How can a small helical protein grip a surface where a few nonpolar side chains lie among charged groups and exposed backbone? Covering the nonpolar parts is generally favorable, but each polar group that loses its water needs a new partner. This is the problem posed by a site on a DUF3870 domain-containing protein from Bacillota.

The target sequence is: MKTLIVAGHARLPGGMAAKSLYETITITAEVDRKYGVIIEASCTLATEHARTYFSSLLKGYSLQDGLEEPLEEIRTRYLGKAGNALESALKDLYKQYQQVNS

The starting design, a 64-residue minibinder, is: NREERRREILEEFREDLRLFRSVKEFFRERNPGDSEVISRVTSTFDSAMKRVYQEFRERLEELQ

Here is the predicted structure of the unmutated complex.
């Protein structure tokens, strides 16, 4: 099985102007090359538990089916301040995936 | 050559089936007992298989 890593990024709300102290959130997803099924995922949440749980929300979805279901998983099962940033980072990741597959 | 094209279409479909089986087994081994992930991957493949099968049927019919 041949795979790719795709990444997406978004800003966390918070820091003043974010010139020197703002944070970004990054999502990475390892997907199979042909059908875009998410094998593993990770993100820059602070704890390993959160990163592992995040992966479990996305594993098994295909990027070729769009983001409706993955985004709903994040909305309903991650109730933290980074939720909007995770959604934005996933949308950015999808954009990158579409470019690689064009 | 129609016969060669037919064999190519059949083999591509078989490769898709092998890939789906391979990914599914990979998920079962890496996620033992995780019924939510296994169910999700199964649903994903049901959708993909419907598309792959329909395209396979259409390609064979166009060859007629």
């Amino acid at each position: 099985m041949k795979t790719l890593i795709v990444a997406g990024h978004a800003r966390l709300p918070g820091g003043m102007a974010a010139k020197s102290l703002y944070e970004t959130i990054t999502i990475t997803a390892e997907v199979d090359r042909k059908y875009g099924v998410i094998i593993e995922a990770s993100c820059t949440l602070a704890t390993e538990h959160a990163r592992t749980y995040f992966s479990s929300l996305l594993k098994g979805y295909s990027l070729q089916d769009g983001l409706e279901e993955p985004l709903e998983e994040i909305r309903t099962r991650y109730l933290g301040k980074a939720g909007n940033a995770l959604e934005s980072a996933l949308k950015d990741l999808y954009k990158q995936y579409q470019q690689v597959n064009s | 050559n129609r016969e060669e094209r037919r064999r190519e279409i059949l083999e591509e479909f078989r490769e898709d089936l092998r890939l789906f089986r391979s990914v599914k087994e990979f998920f079962r081994e890496r996620n033992p007992g995780d019924s939510e992930v296994i169910s999700r991957v199964t649903s994903t493949f049901d959708s993909a298989m419907k598309r792959v099968y329909q395209e396979f049927r259409e390609r064979l019919e166009e060859l007629q």

All structures and binding outcomes here are computed predictions, and none comes from an experiment. Each variant is compared with the parent sequence, meaning the best design so far, and every substitution is in the binder.

Phe26, in the binder's first helix, rests against target Met1 and Ile39. What does Phe26Lys do to binding?

Prediction: It leaves binding about the same. Lysine keeps both contacts, while binder Leu19 reaches target Met1 and binder Arg30 pairs with target Glu30. The hydrocarbon stretch of lysine may stand in for the ring. The parent sequence keeps Phe26.

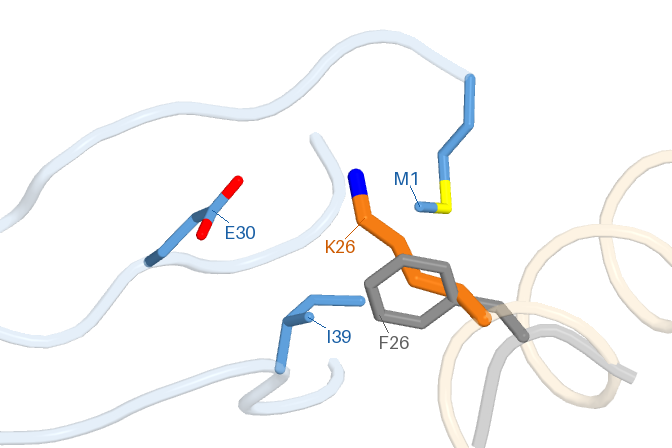
Phe26Lys, with the old side chain in gray, the new one in orange, and target Met1, Glu30 and Ile39 in blue. The close-ups each come from a single predicted structure, whose polar contacts are dashed; the text counts only contacts that most of the models share.

Its neighbor Phe27 lies against target Val37, Ile39, Lys59 and Gly60. What is the effect of Phe27Gln on binding?

Prediction: Negative. The binder can no longer be placed reliably on the target. A polar amide is probably a poor replacement for a ring that covers nonpolar side chains.

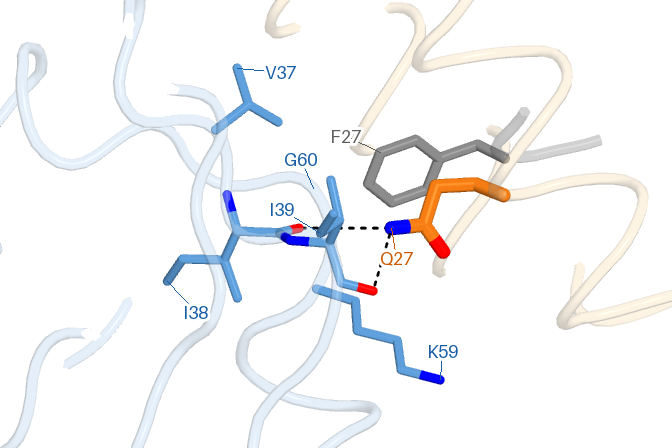
Phe27Gln beside target Val37, Ile38, Ile39, Lys59 and Gly60.

Val41, in the binder's second helix, touches target Gly60. Does Val41Ile send binding up, send it down, or leave it flat?

Prediction: Down. Isoleucine still touches Gly60, so the contacts do not explain the loss. There may be little room for an extra carbon so near the target backbone.

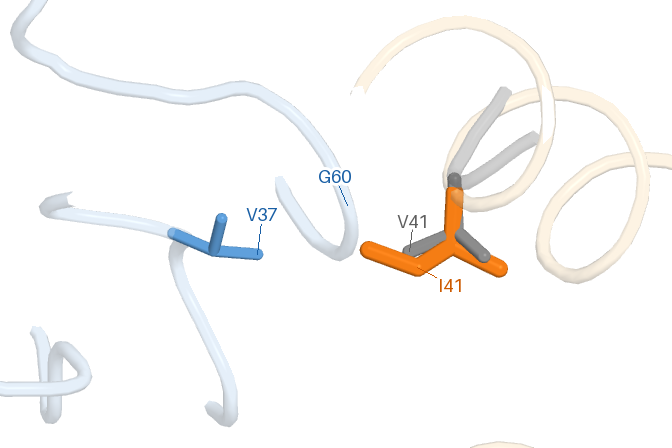
Val41Ile with target Val37 and Gly60.

Further along that helix, Phe45 only grazes target Val37. Up, down, or flat: where does binding go after Phe45Asn?

Prediction: Flat. Asparagine makes no lasting contact with the target. The ring apparently contributes little in this parent sequence, though it stays in place.

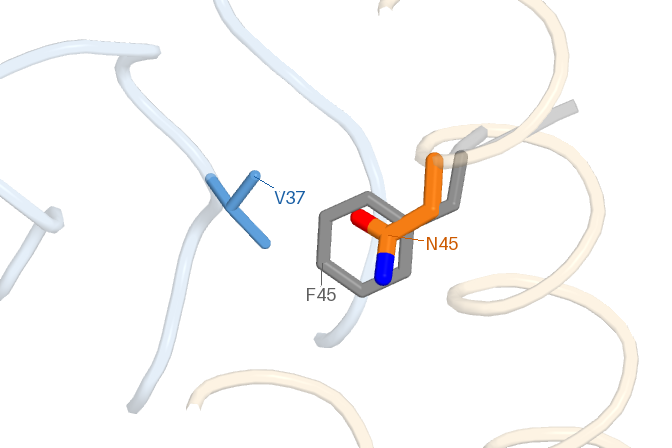
Phe45Asn near target Val37.

Arg30, in the binder's first helix, makes marginal contact with target Glu40. Is the effect of Arg30Tyr on affinity positive, negative, or null?

Prediction: Negative. Tyrosine finds no steady partner. Opposite charges attract even without close contact, so removing a positive charge near Glu40 may account for the loss.

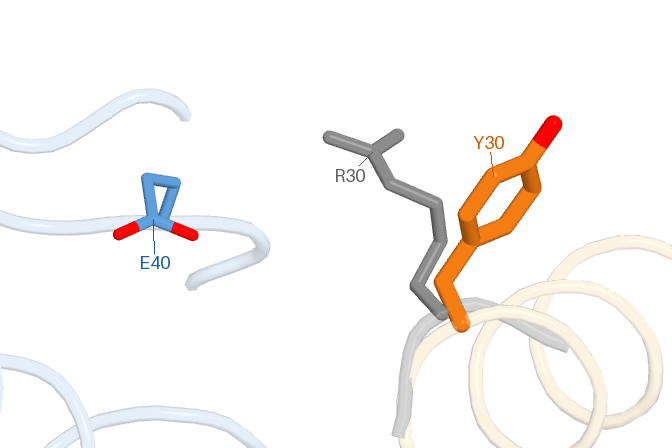
Arg30Tyr near target Glu40.

Asp16, also in the first helix, forms a salt bridge with target Lys34 and a hydrogen bond to target Tyr35. What does Asp16Glu do to binding?

Prediction: It impairs binding. Glutamate keeps both interactions and also leans on Tyr35. Elsewhere, binder Phe27 trades target Lys59 for Ile38, and binder Val41 leaves target Gly60. The longer side chain may nudge the rest of the interface out of position.

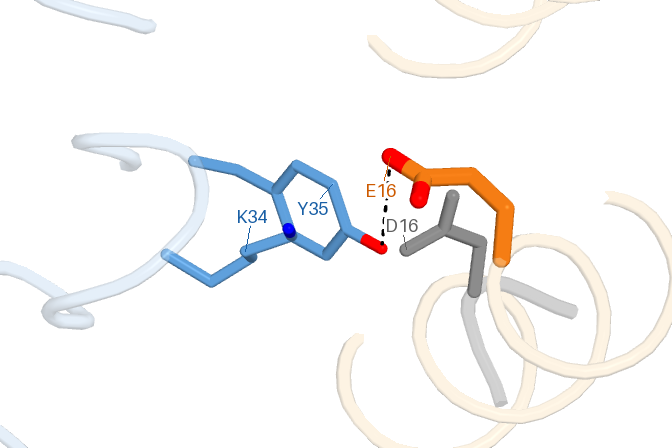
Asp16Glu with target Lys34 and Tyr35.

Arg30Glu reverses the charge of the binder residue that brushes target Glu40. What is its effect on binding?

Prediction: Negative. The new glutamate has no persistent target contact. As with tyrosine, the positive charge is gone, and repulsion from Glu40 may contribute too.

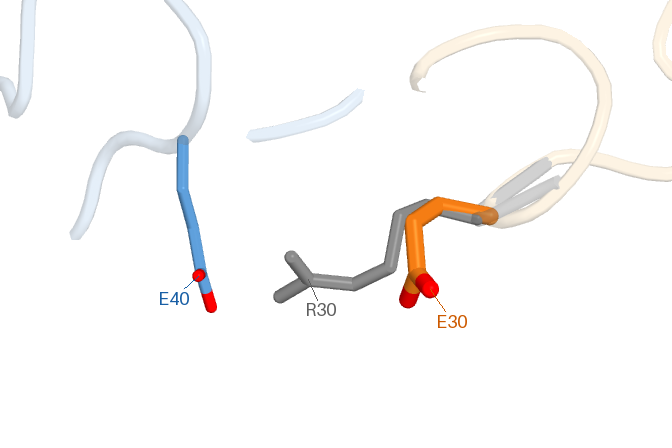
Arg30Glu near target Glu40.

Phe20, in the binder's first helix, sits against target Tyr35, while Asn31, in the binder's loop, hydrogen-bonds to target Lys59. Is binding up, down, or flat in the Phe20Leu/Asn31Tyr variant?

Prediction: Up, and this variant becomes the parent sequence. Leu20 stays against Tyr35. Tyr31 lies along target Lys59 and hydrogen-bonds to target Glu40 and the backbone of target Ile39. Binder Asp16 adds a backbone hydrogen bond with Tyr35, and binder Val23 meets target Asp32 and Val37, although binder Leu19 loses target Lys34. Tyrosine's combination of a ring and a hydroxyl plausibly suits this mixed surface, but the substitutions arrive together and neither can be credited alone.

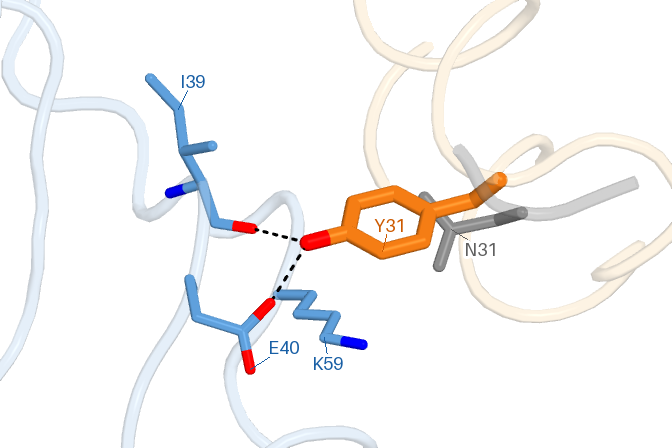
Asn31Tyr with target Ile39, Glu40 and Lys59.

Glu36, in the binder's second helix, forms a salt bridge with target Arg77 but also lies near the like charge of target Glu73. Up, down, or flat: how is binding after Glu36Gln?

Prediction: Down. Glutamine hardly reaches either residue. Neutralizing the side chain removes an attraction along with a repulsion, and the attraction seems to matter more.

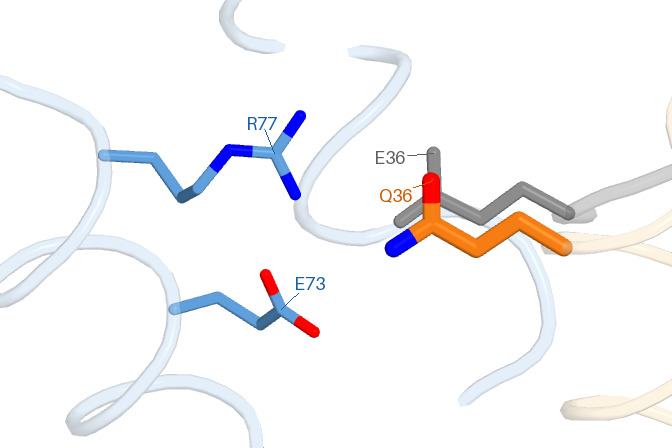
Glu36Gln with target Glu73 and Arg77.

The binder's recently acquired Leu20 contacts target Tyr35. Is the effect of Leu20Ala on affinity positive, negative, or null?

Prediction: Positive, so Ala20 joins Tyr31 in the parent sequence. Alanine only skims Tyr35, but binder Phe45 now settles against target Tyr35 and Val37, and binder Leu19 regains target Lys34. Binder Val23 loses its contact with target Val37. A smaller side chain may let the surrounding residues fit better, which shows why a substitution should be judged by more than its own contacts.

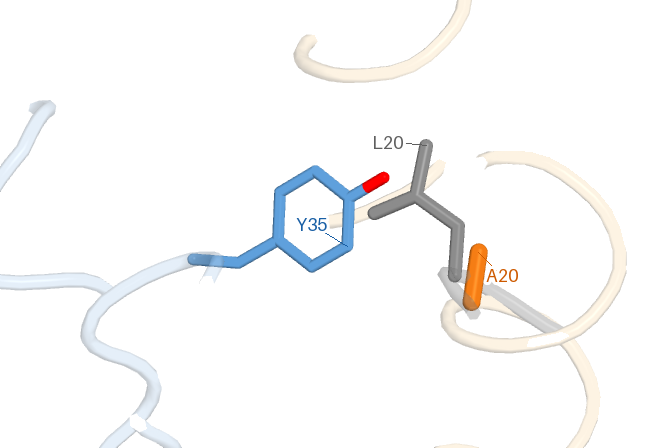
Leu20Ala beside target Tyr35.

Binder Phe27 covers target Val37, Ile39, Lys59 and Gly60, and binder Phe45 now meets target Tyr35 and Val37. What does Phe27Leu/Phe45Pro do to binding?

Prediction: It greatly impairs binding. No dependable arrangement of the complex emerges. Leucine offers less surface than phenylalanine, and proline can disrupt the second helix because it lacks a backbone amide hydrogen. Either or both could be responsible.

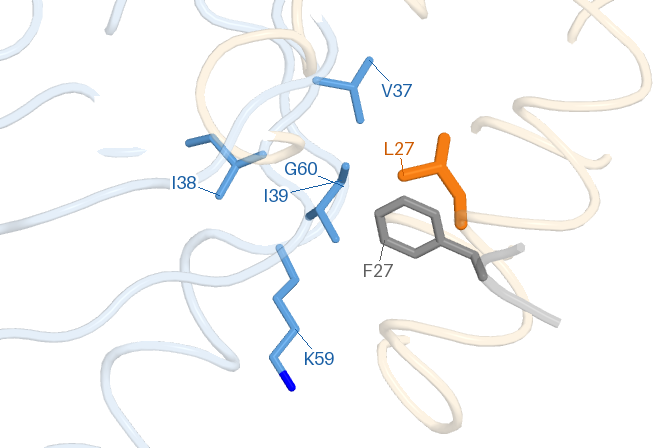
Phe27Leu, laid onto the earlier design's pose, with target Val37, Ile38, Ile39, Lys59 and Gly60.

In the current parent sequence, Arg30 forms a salt bridge with target Glu40. How does Arg30Lys affect binding?

Prediction: Neutral, and Arg30 stays. Lysine makes only glancing contact with Glu40, and binder Asp16 loses its backbone hydrogen bond with target Tyr35. Taken with the earlier tyrosine and glutamate variants, this suggests that positive charge matters more here than a precise pairing.

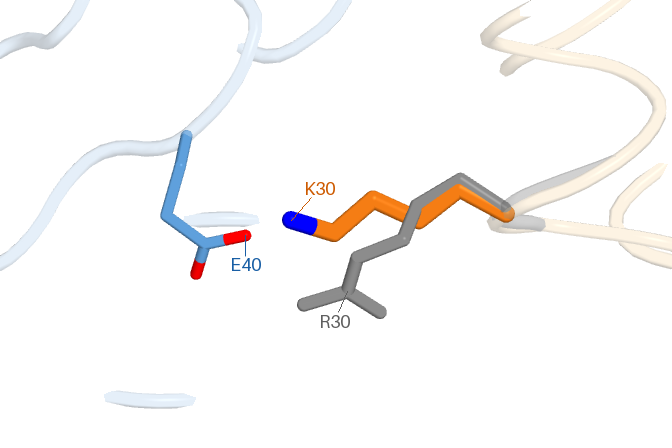
Arg30Lys near target Glu40.

Arg40, in the binder's second helix, hydrogen-bonds to the target backbone at Ser56 and Lys59 and rests on target Gly60 and Tyr61. It also forms a salt bridge with target Glu73, close to the like charge of target Arg77. Is binding up, down, or flat with Arg40Lys?

Prediction: Down. Lysine bonds to the target backbone at Ser56, Leu57 and Lys59 and still touches Tyr61, but gives up Gly60 and Glu73. Binder Asp16 also loses a hydrogen bond to target Tyr35. Arginine's broad guanidinium group can probably serve backbone and carboxylate together in a way that a single amine cannot.

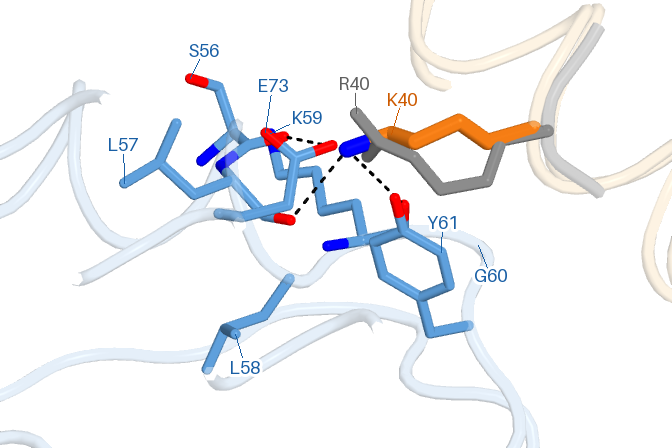
Arg40Lys with target Ser56 through Tyr61 and Glu73.

Phe27Val/Arg40Phe replaces both the binder ring over target Val37 and Ile39 and the binder arginine that links the target backbone to Glu73. Up, down, or flat: where does binding go?

Prediction: Far down. The model finds no convincing placement for the binder. Valine is likely too small to cover the ring's patch, and a phenylalanine side chain cannot make arginine's polar bonds, but their shares of the loss cannot be separated.

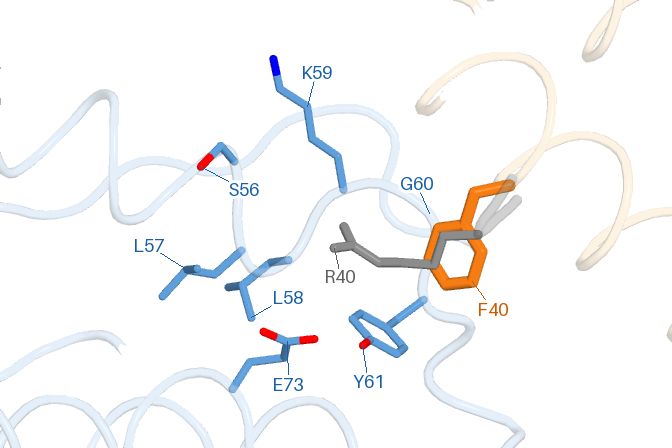
Arg40Phe with target Ser56 through Tyr61 and Glu73.

Arg40Thr/Phe45His changes that same arginine together with the binder ring lying on target Tyr35 and Val37. Is the effect on affinity positive, negative, or null?

Prediction: Strongly negative. Thr40 touches target Gly60 and Tyr61 but makes neither the backbone hydrogen bonds nor the salt bridge, and His45 holds no stable contact. The binder shifts, and target Tyr35 loses a hydrogen bond with binder Asp16 and contact with binder Met49. Weakening two points along one helix may unseat it.

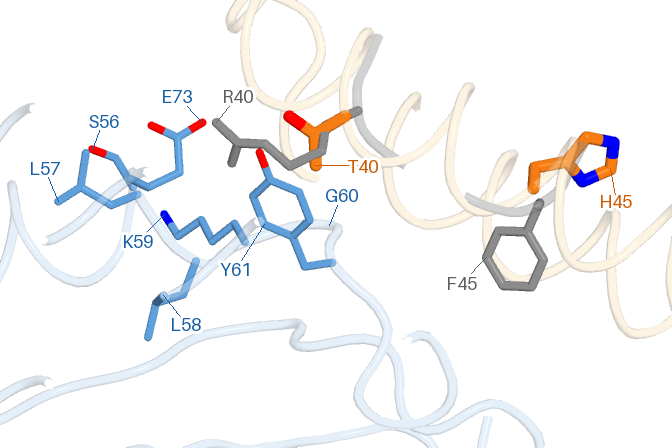
Arg40Thr/Phe45His with target Ser56 through Tyr61 and Glu73.

Ala20, within the binder's first helix, lightly touches target Tyr35. What does Ala20Pro do to binding?

Prediction: It severely impairs binding. Pro20 and binder Leu19 both pack against Tyr35, but that tyrosine loses a hydrogen bond with binder Asp16 and its contact with binder Met49. Proline probably distorts the helix, at a cost that the added packing cannot repay.

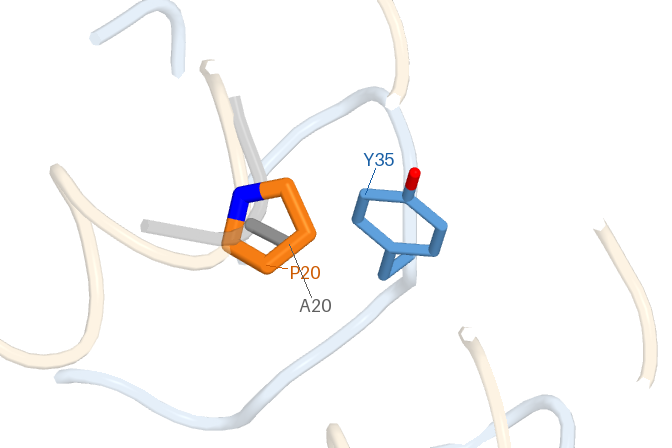
Ala20Pro beside target Tyr35.

Binder Asp16 has a salt bridge with target Lys34 and both side-chain and backbone hydrogen bonds with target Tyr35. What is the effect of Asp16Gly on binding?

Prediction: Positive, and Gly16 is carried forward. Only the backbone hydrogen bond remains, but binder Ala20 now sits against Tyr35, and binder Tyr31 again shows its hydrogen bond to target Glu40. Since the longer glutamate fares worse and glycine better, a close approach may be worth more here than the salt bridge, which is often of modest value on a surface exposed to water.

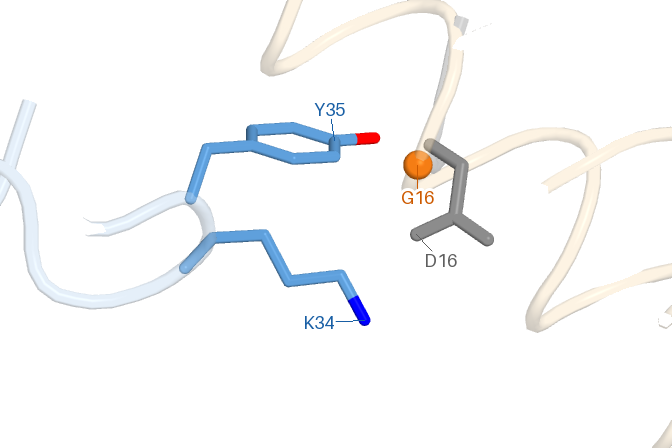
Asp16Gly with target Lys34 and Tyr35.

The best design overall is Asp16Gly/Phe20Ala/Asn31Tyr. It is predicted to bind far better than the starting design, and its interface is modelled with confidence.

Its sequence is: NREERRREILEEFREGLRLARSVKEFFRERYPGDSEVISRVTSTFDSAMKRVYQEFRERLEELQ

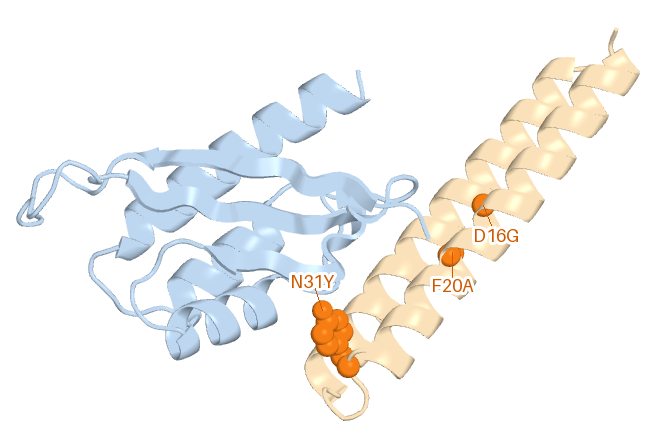
The whole final complex, with the target in pale blue, the binder in pale orange, and side chains that differ from the start as orange spheres.

For this target, the predictions favor an interface carried by binder Phe27 and Arg40: a large nonpolar ring over target Val37 and Ile39, and an arginine that joins the target backbone at Ser56 and Lys59 to target Glu73. They favor small residues at binder positions 16 and 20, facing target Tyr35, where binder Phe45 and Met49 also pack in the final model. Binder Tyr31 appears to suit target Ile39, Glu40 and Lys59, although it is never tested alone.

Around these, the predictions prefer a positive charge at binder position 30, an acid at 36 facing target Arg77, and valine over isoleucine at 41, while position 26 tolerates lysine. They argue against proline in the helices, a longer acid at 16, a polar replacement for Phe27, and even the conservative exchange of Arg40 for lysine.